How does a binder grip a surface where greasy side chains sit among charges and amides? This site on an SseB family protein from Listeria monocytogenes offers an exposed strand, neighbouring helices and short loops, so a partner must combine hydrogen bonding with nonpolar packing. The binder is a nanobody, numbered sequentially rather than by an antibody scheme. Every structure and binding outcome here is a prediction, with no affinity measurement behind it.

The target sequence is: MNEQILLKNDDLLNIIKVLKTNYSKQVEEELYRQMQKSKLLLPAIIREENKISIVKIIDEKENEYLPVFTDWTNFQLYLDSTKESQPIVFTFNEYFNILVADLNLSGIVINPYSHNLVLSRENLNYLEKSQVNIQKGNKFL

The starting nanobody is: EVQLVESGGGLVQAGESLRLSCAASGSLLSDAIAGWYRQPPGKQREGVAAIITGDLEIYAESVKGRFAISKANAKNTVYLQMNSLRPEDTAVYYCKVYQGGRYYWGQGTQVTVSS

Predicted complex (target, then binder):
């Protein structure tokens, strides 16, 4: 069995559902904390060991986003008949570094074919900086 | 302060190769995310290749199999090997480093590929 197939993010999914139906800043901060603990699936084209090309999705205004998925079921909604892309399991720091490497990315979209939660580069920069506060024991909710 | 100096650009014919260098000072590249961007004439700056943590190399699809990024930590230098050059690769090439929450850019080096 593949790590990608077994990946689960039940706590993160529950927070996403609450955020989409009843937004509050407290729920948004909990989303960020769960993202720091979570691993997500990213579609990639693997060229060689340690060499990849990332897959991007484009909105109506030609903004580019990194699509990310909480689980295999949501990744399968993305997957069409092509077999060029494969899911890779990434931590927040790893996919944040992709945004650092590609400044044309406007952010990420979590589960773009179901929950469709868009996080901007500004949101992700805030999340990255708040890791220092969490490490020092600062908590929010 | 971090400073980045690119070199190795020039005029070449289609099918030829070039190697770009980016010498860093004021920063250790082993602690940084480094990459190459390019700005084609009349177009927006675009990412070409980067090395992120864990030595993962990320490439733009347009340079698939033709370009290779590498890093020599002992020389504090990042390289871009560009093979099988095409006229559409004509651009100003920029080195970029991300460290300490900040982005640093080189001045750029011109690459011109004639048919």
């Amino acid at each position: 069995m593949n790590e990608q197939i077994l990946l689960k993010n039940d706590d993160l999914l529950n927070i996403i559902k609450v955020l989409k139906t009843n937004y509050s800043k407290q729920v948004e901060e909990e989303l960020y904390r769960q993202m720091q603990k979570s691993k997500l699936l990213l579609p990639a084209i693997i060229r060689e060991e340690n060499k990849i090309s990332i897959v991007k999705i484009i909105d109506e205004k030609e903004n580019e986003y990194l699509p990310v998925f909480t689980d295999w079921t949501n990744f399968q909604l993305y997957l069409d008949s092509t077999k060029e892309s494969q899911p890779i399991v990434f931590t927040f720091n790893e996919y944040f570094n992709i945004l650092v490497a590609d400044l044309n990315l406007s952010g990420i979209v979590i589960n773009p074919y179901s929950h469709n939660l868009v996080l901007s580069r500004e949101n992700l920069n805030y999340l990255e900086k708040s890791q220092v506060n969490i490490q020092k024991g600062n908590k929010f909710l | 302060e971090v400073q980045l100096v690119e070199s190795g650009g020039g005029l070449v014919q289609a099918g030829e190769s070039l190697r770009l260098s980016c010498a860093a000072s004021g920063s250790l590249l082993s602690d940084a995310i480094a990459g190459w961007y390019r700005q084609p004439p009349g177009k927006q700056r675009e990412g070409v290749a980067a090395i992120i943590t864990g030595d993962l190399e990320i490439y733009a699809e347009s340079v698939k199999g033709r370009f290779a990024i590498s890093k020599a930590n002992a020389k504090n230098t990042v390289y871009l090997q560009m093979n099988s050059l095409r006229p559409e690769d004509t651009a100003v090439y920029y080195c970029k480093v991300y460290q300490g929450g900040r982005y640093y850019w080189g001045q750029g080096t011109q690459v011109t590929v004639s048919s």

At the outset, the binder's CDR2 runs along the target's strand, pairing backbones with Asn50 and Ile52. CDR1, CDR3 and the framework meet the target around Asn97, Val100 and Leu103. Swapped residues always belong to the binder, and the residues they touch to the target.

The first trial swaps Thr53 to Leu and Tyr59 to Gln in CDR2, and Gly101 to Arg in CDR3. Thr53 hydrogen-bonds to Asn97, Tyr59 lies against Lys51 with backbone bonds to Ile52 and Ser53, and Gly101 has no stable partner. Once these swaps are introduced, the predicted interaction strengthens, and all are carried forward. Leu53 packs against Glu94, Gln59 keeps the tyrosine's contacts, and Arg101 forms a salt bridge with Glu128. That charge pair is a plausible gain, though the credit cannot be divided.

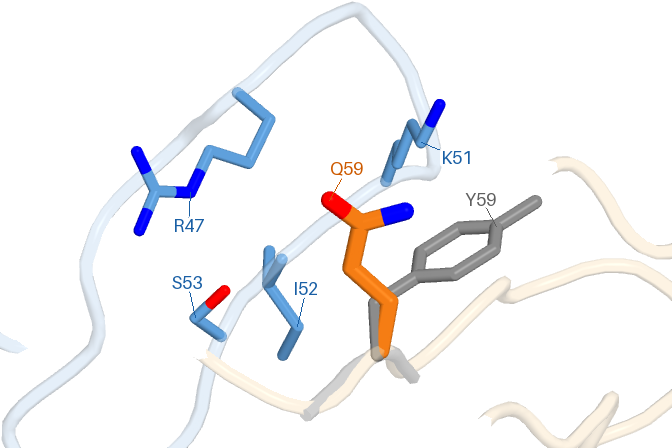
Tyr59 to Gln near the target's Arg47, Lys51, Ile52 and Ser53, with the old side chain gray, the new one orange and target residues blue. Each close-up shows one of several predicted models, with close polar atoms joined by dashes; some don't hold up in repeat predictions, and the text doesn't count them.

Next comes Ile58 to Leu in CDR2, where the isoleucine rests on the target's Ile52 and Ile54. Relative to the best design so far, this seems to favor complex formation in the model, and it is kept. Leu58 touches Ile52 and Ile98. Branching farther from the backbone probably lets it fit better between strand and helix.

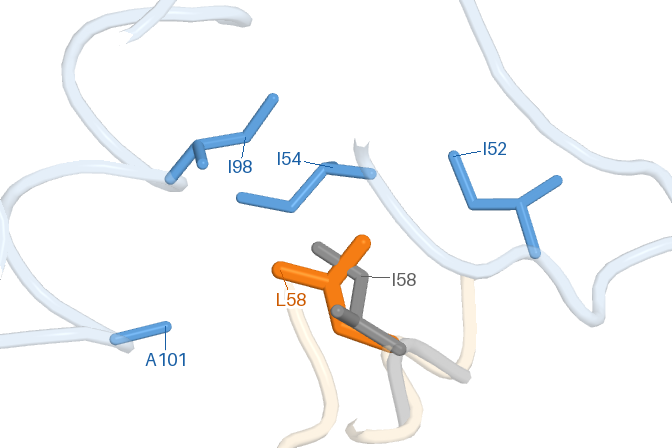
Ile58 to Leu among the target's Ile52, Ile54, Ile98 and Ala101.

The third trial combines Leu53 to Met, Leu56 to Glu and Arg101 to Leu. Leu53 touches Glu94 and Asn97, Leu56 covers Asn50 and Ile52, and Arg101 pairs with Glu128 while brushing Lys129 and Val132. The variant shows sharply reduced predicted binding and is dropped. No reliable complex emerges. Losing the salt bridge and putting a charge against the target's Ile52 could both hurt.

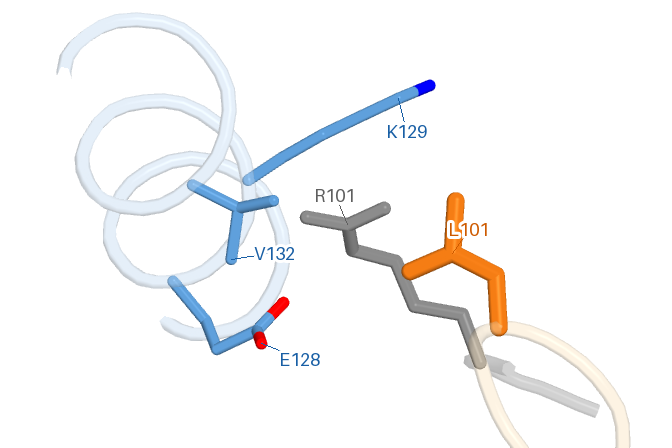
Arg101 to Leu, overlaid on the earlier pose, by the target's Glu128, Lys129 and Val132.

The binder's own Ile52, which leans on Asn97 from CDR2, now changes to Leu. Predicted binding is essentially unaffected, and the isoleucine stays. Leu52 adds contact with Ile98, but the binder's Ala50 leaves Ala101 and its Leu53 leaves Glu94, so gains and losses may cancel.

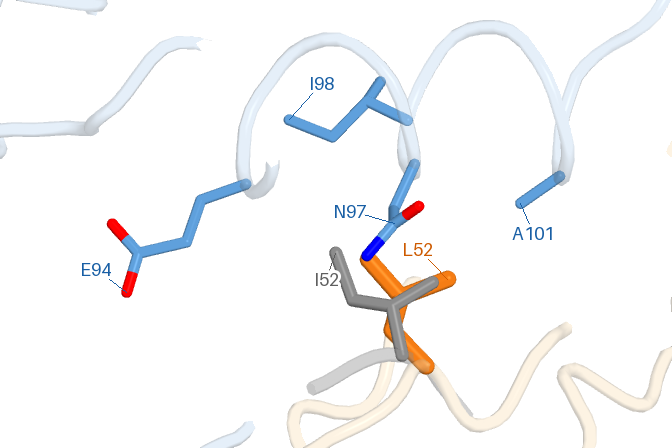
The binder's Ile52 to Leu near the target's Glu94, Asn97, Ile98 and Ala101.

The fifth trial swaps Ile33 to Leu, Asp55 to Glu and Arg101 to Trp. Ile33, in CDR1, sits on Asn97 and Val100, Asp55 in CDR2 grazes Asn50, and Arg101 pairs with Glu128. With these in place, the modelled interaction weakens greatly, and they are discarded. The binder finds no convincing position. Tryptophan cannot replace the charge pair, though the other swaps may share the blame.

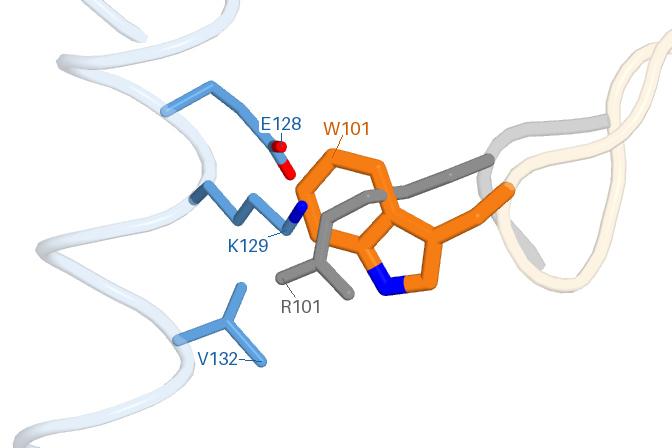
Arg101 to Trp, overlaid on the earlier pose, beside the target's Glu128, Lys129 and Val132.

Then come Ile33 to Ser, Leu53 to Phe and Lys96 to Trp. Ile33 covers Asn97 and Val100, Leu53 meets Glu94 and Asn97, and Lys96 in CDR3 hydrogen-bonds to the Val100 backbone. The set seems to disfavor the modelled complex and is not kept. Ser33 bonds to Asn97, Phe53 extends to Asn93, and Trp96 lies on Val100 and Ala101. These additions perhaps fail to repay the lost isoleucine packing and lysine bond.

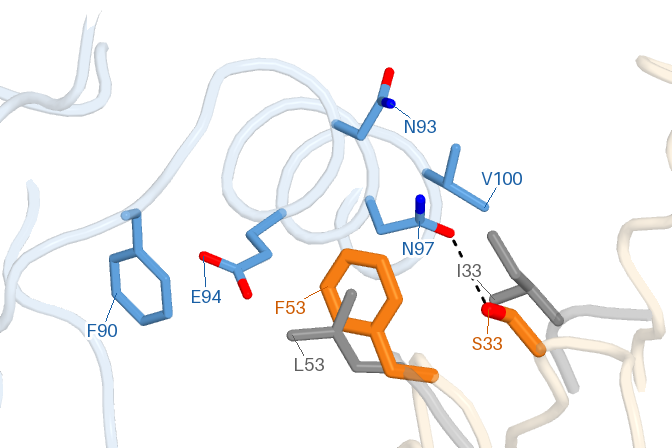
Leu53 to Phe and Ile33 to Ser near the target's Asn93, Glu94, Asn97 and Val100.

The seventh trial makes Glu57 to Val, Leu58 to Asn and Tyr98 to Asp. Glu57 pairs backbones with Asn50 and Ile52 and touches Lys51, Leu58 contacts Ile52 and Ile98, and Tyr98 in CDR3 rests on Val100. The variant shows much poorer predicted binding and is set aside. No dependable pose is found, plausibly because polar groups now face nonpolar patches.

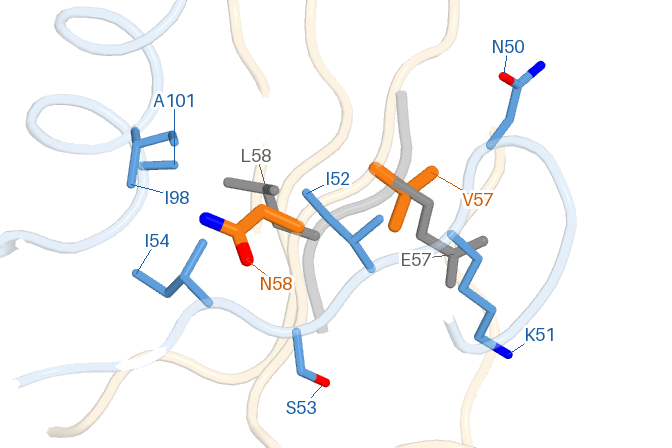
Leu58 to Asn and Glu57 to Val, overlaid on the earlier pose, by the target's Asn50, Lys51, Ile52 and Ile98.

Leu53 to Ile is tried alone, changing the residue against Glu94 and Asn97. Predicted binding suffers badly, so leucine remains. Ile53 only skims Asn97, and the binder's Ala50 loses Ala101. The side chains are isomers, so shape is the likely cause: branching next to the backbone may suit this spot poorly.

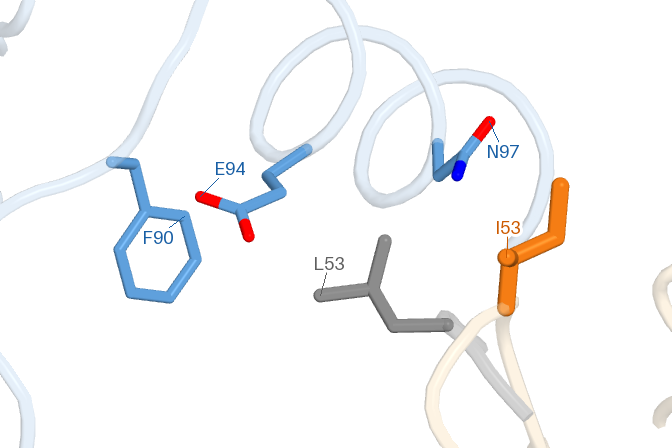
Leu53 to Ile near the target's Phe90, Glu94 and Asn97.

The ninth trial swaps Asp55 to Thr, Leu58 to Trp and Tyr103 to Gln. Asp55 hardly reaches Asn50, Leu58 sits on Ile52 and Ile98, and Tyr103 in CDR3 covers Val100 and Leu103. Once these enter, the computed interaction weakens steeply, and none is retained. No trustworthy arrangement appears. Tryptophan may be too bulky between strand and helix, but its effect is not isolated.

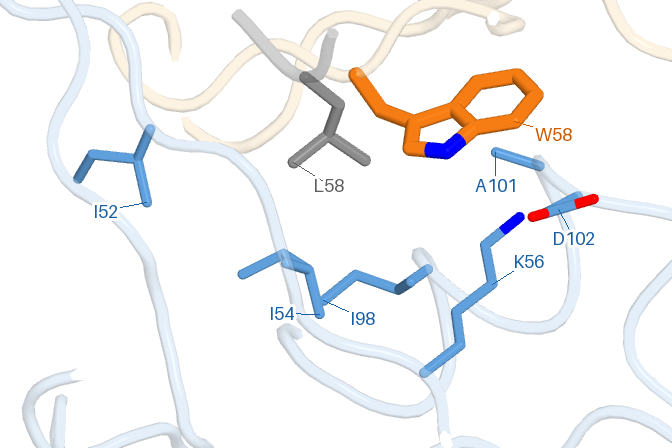
Leu58 to Trp among the target's Ile52, Ile54, Ile98 and Ala101.

The next trial combines the binder's Ile52 to Leu, Gln59 to Tyr and Tyr103 to Asp. These residues touch, respectively, Asn97, the strand from Lys51 to Ser53, and Val100 with Leu103. Together the swaps seem to favor the predicted complex, giving a new best design so far. Leu52 adds Ile98, Tyr59 keeps the strand contacts, and Asp103 has no lasting partner. The binder's Leu58 gains Ser53 and Ile54, while its Leu53 leaves Glu94. Leu52 was neutral alone, so the benefit presumably involves the other swaps, though the contacts do not settle how.

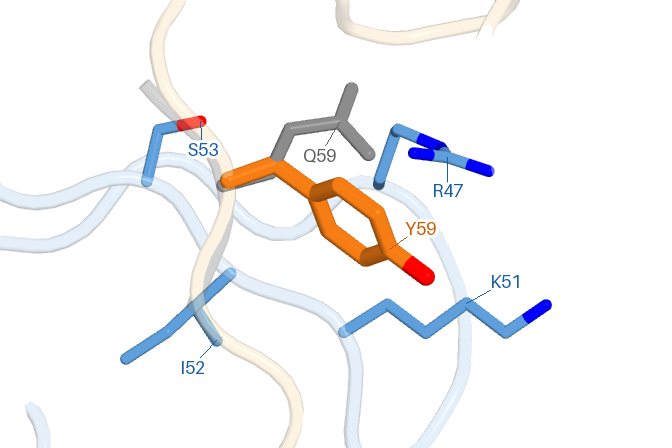
Gln59 to Tyr beside the target's Arg47, Lys51, Ile52 and Ser53.

The eleventh trial makes Ala34 to Val in CDR1, Asp55 to Gly, and Gln99 to Tyr in CDR3. Of these residues only Asp55 touches the target, grazing Asn50. The variant shows roughly unchanged predicted binding and is not adopted. The new residues are just as remote, which probably explains it.

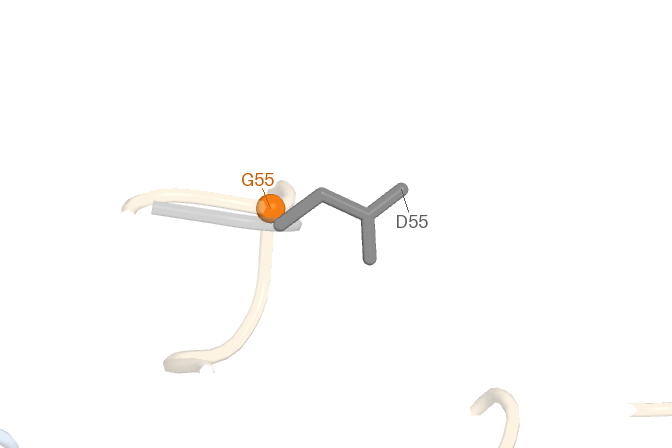
Asp55 to Gly, with no target residue near enough to draw.

Asp55 to Gly and Gln99 to Tyr return, now with Leu28 to Ile in CDR1, another residue without steady target contact. Predicted binding suffers, and the set is dropped. Gly55 gains a backbone bond to Asn50, while the binder's Leu58 loses Ser53. Ile28 stays clear of the target, so any harm from it is probably indirect, perhaps through loop shape.

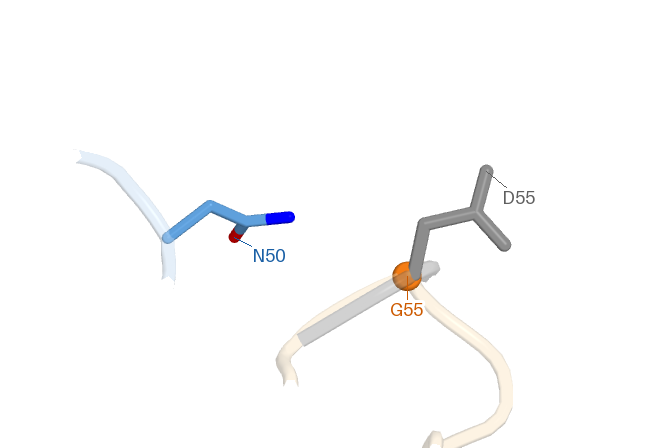
Asp55 to Gly beside the target's Asn50.

The thirteenth trial swaps Leu52 to Gly, Leu53 to Tyr and Tyr98 to Ile. Leu52 lies on Asn97 and Ile98, Leu53 now just brushes Asn97, and Tyr98 covers Val100. With these changes the predicted interaction weakens drastically, and they are abandoned. No credible complex forms. Glycine removes packing and may loosen CDR2, one of several possible causes.

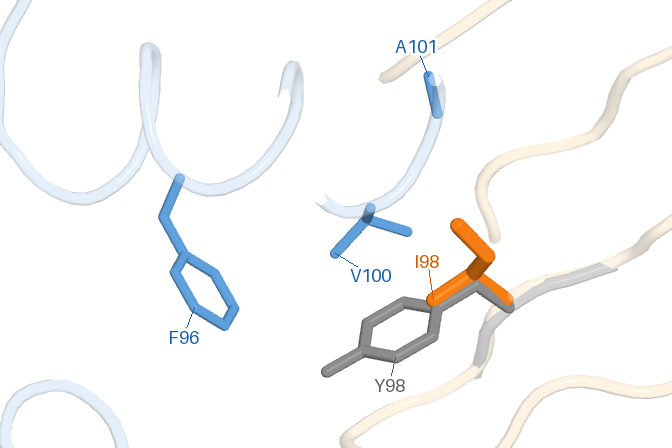
Tyr98 to Ile, overlaid on the earlier pose, near the target's Phe96, Val100 and Ala101.

Next are Leu53 to Phe, Leu56 to Ile and Tyr59 to His. Leu53 skims Asn97, Leu56 meets Asn50 and Ile52, and Tyr59 holds the strand from Lys51 to Ser53. These seem to disfavor the modelled complex strongly and are not kept. The binder shifts: Phe53 scarcely reaches Asn97, Ile56 touches Ile52 and Phe90, His59 loses steady contact, and Glu57 loses its backbone bond to Asn50. Frayed strand pairing is a likely explanation.

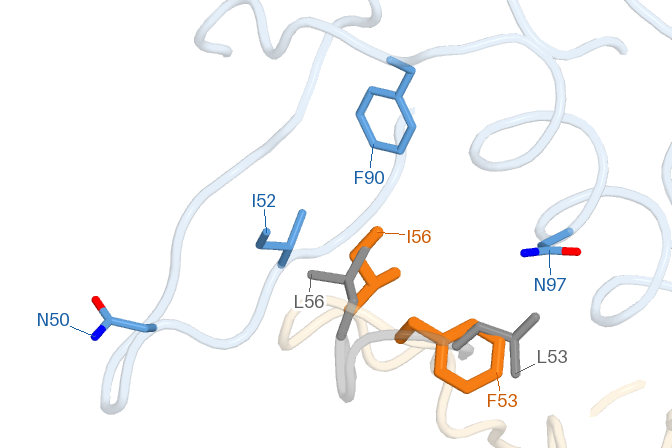
Leu56 to Ile and Leu53 to Phe near the target's Asn50, Ile52, Phe90 and Asn97.

Ile33 to Pro then replaces the CDR1 residue lying on Asn97 and Val100. This variant shows greatly reduced predicted binding and is discarded. No reliable pose remains. Proline lacks a backbone NH and restricts the chain, so it may distort CDR1 as well as sacrifice packing.

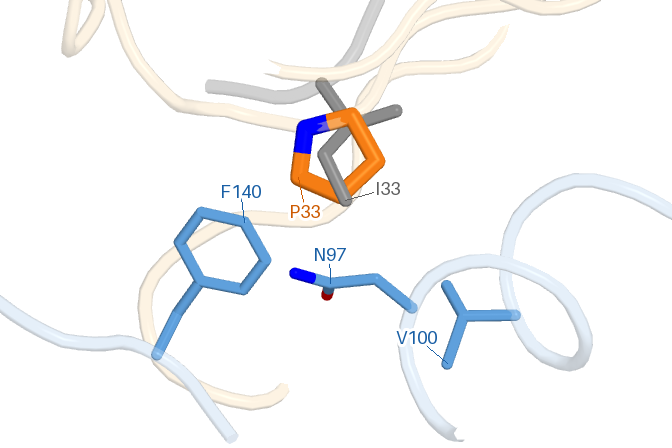
Ile33 to Pro by the target's Asn97, Val100 and Phe140.

The best design overall comes from the tenth trial and is predicted to bind far better than the start, with a confidently modelled interface. It carries Ile52 to Leu, Thr53 to Leu, Ile58 to Leu, Gly101 to Arg and Tyr103 to Asp.

Its sequence is: EVQLVESGGGLVQAGESLRLSCAASGSLLSDAIAGWYRQPPGKQREGVAAILLGDLELYAESVKGRFAISKANAKNTVYLQMNSLRPEDTAVYYCKVYQGRRDYWGQGTQVTVSS

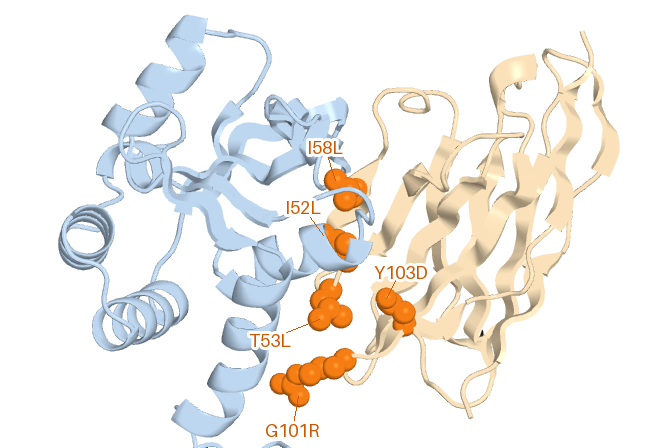
The final complex, with the target pale blue, the binder pale orange and side chains that differ from the start as orange spheres.

The predictions favor a binder whose Glu57 and Tyr59 pair through their backbones with the target's Asn50 to Ser53, flanked by leucines at 56 and 58 against the target's Ile52. They favor nonpolar cover for the target's Asn97, Ile98 and Val100, supplied by Ile33, Leu52 and Tyr98. The binder's Tyr37 and Lys96 bond to the target's backbone, and its Trp105 covers the target's Leu103. A positive residue at binder position 101 appears to suit the target's Glu128, although it was never tested alone. The clearest things to avoid in the binder are proline at 33 and isoleucine in place of Leu53. Less certainly, the predictions also discourage polar groups on the nonpolar patches, a bulky ring at 58 and anything that loosens the strand pairing.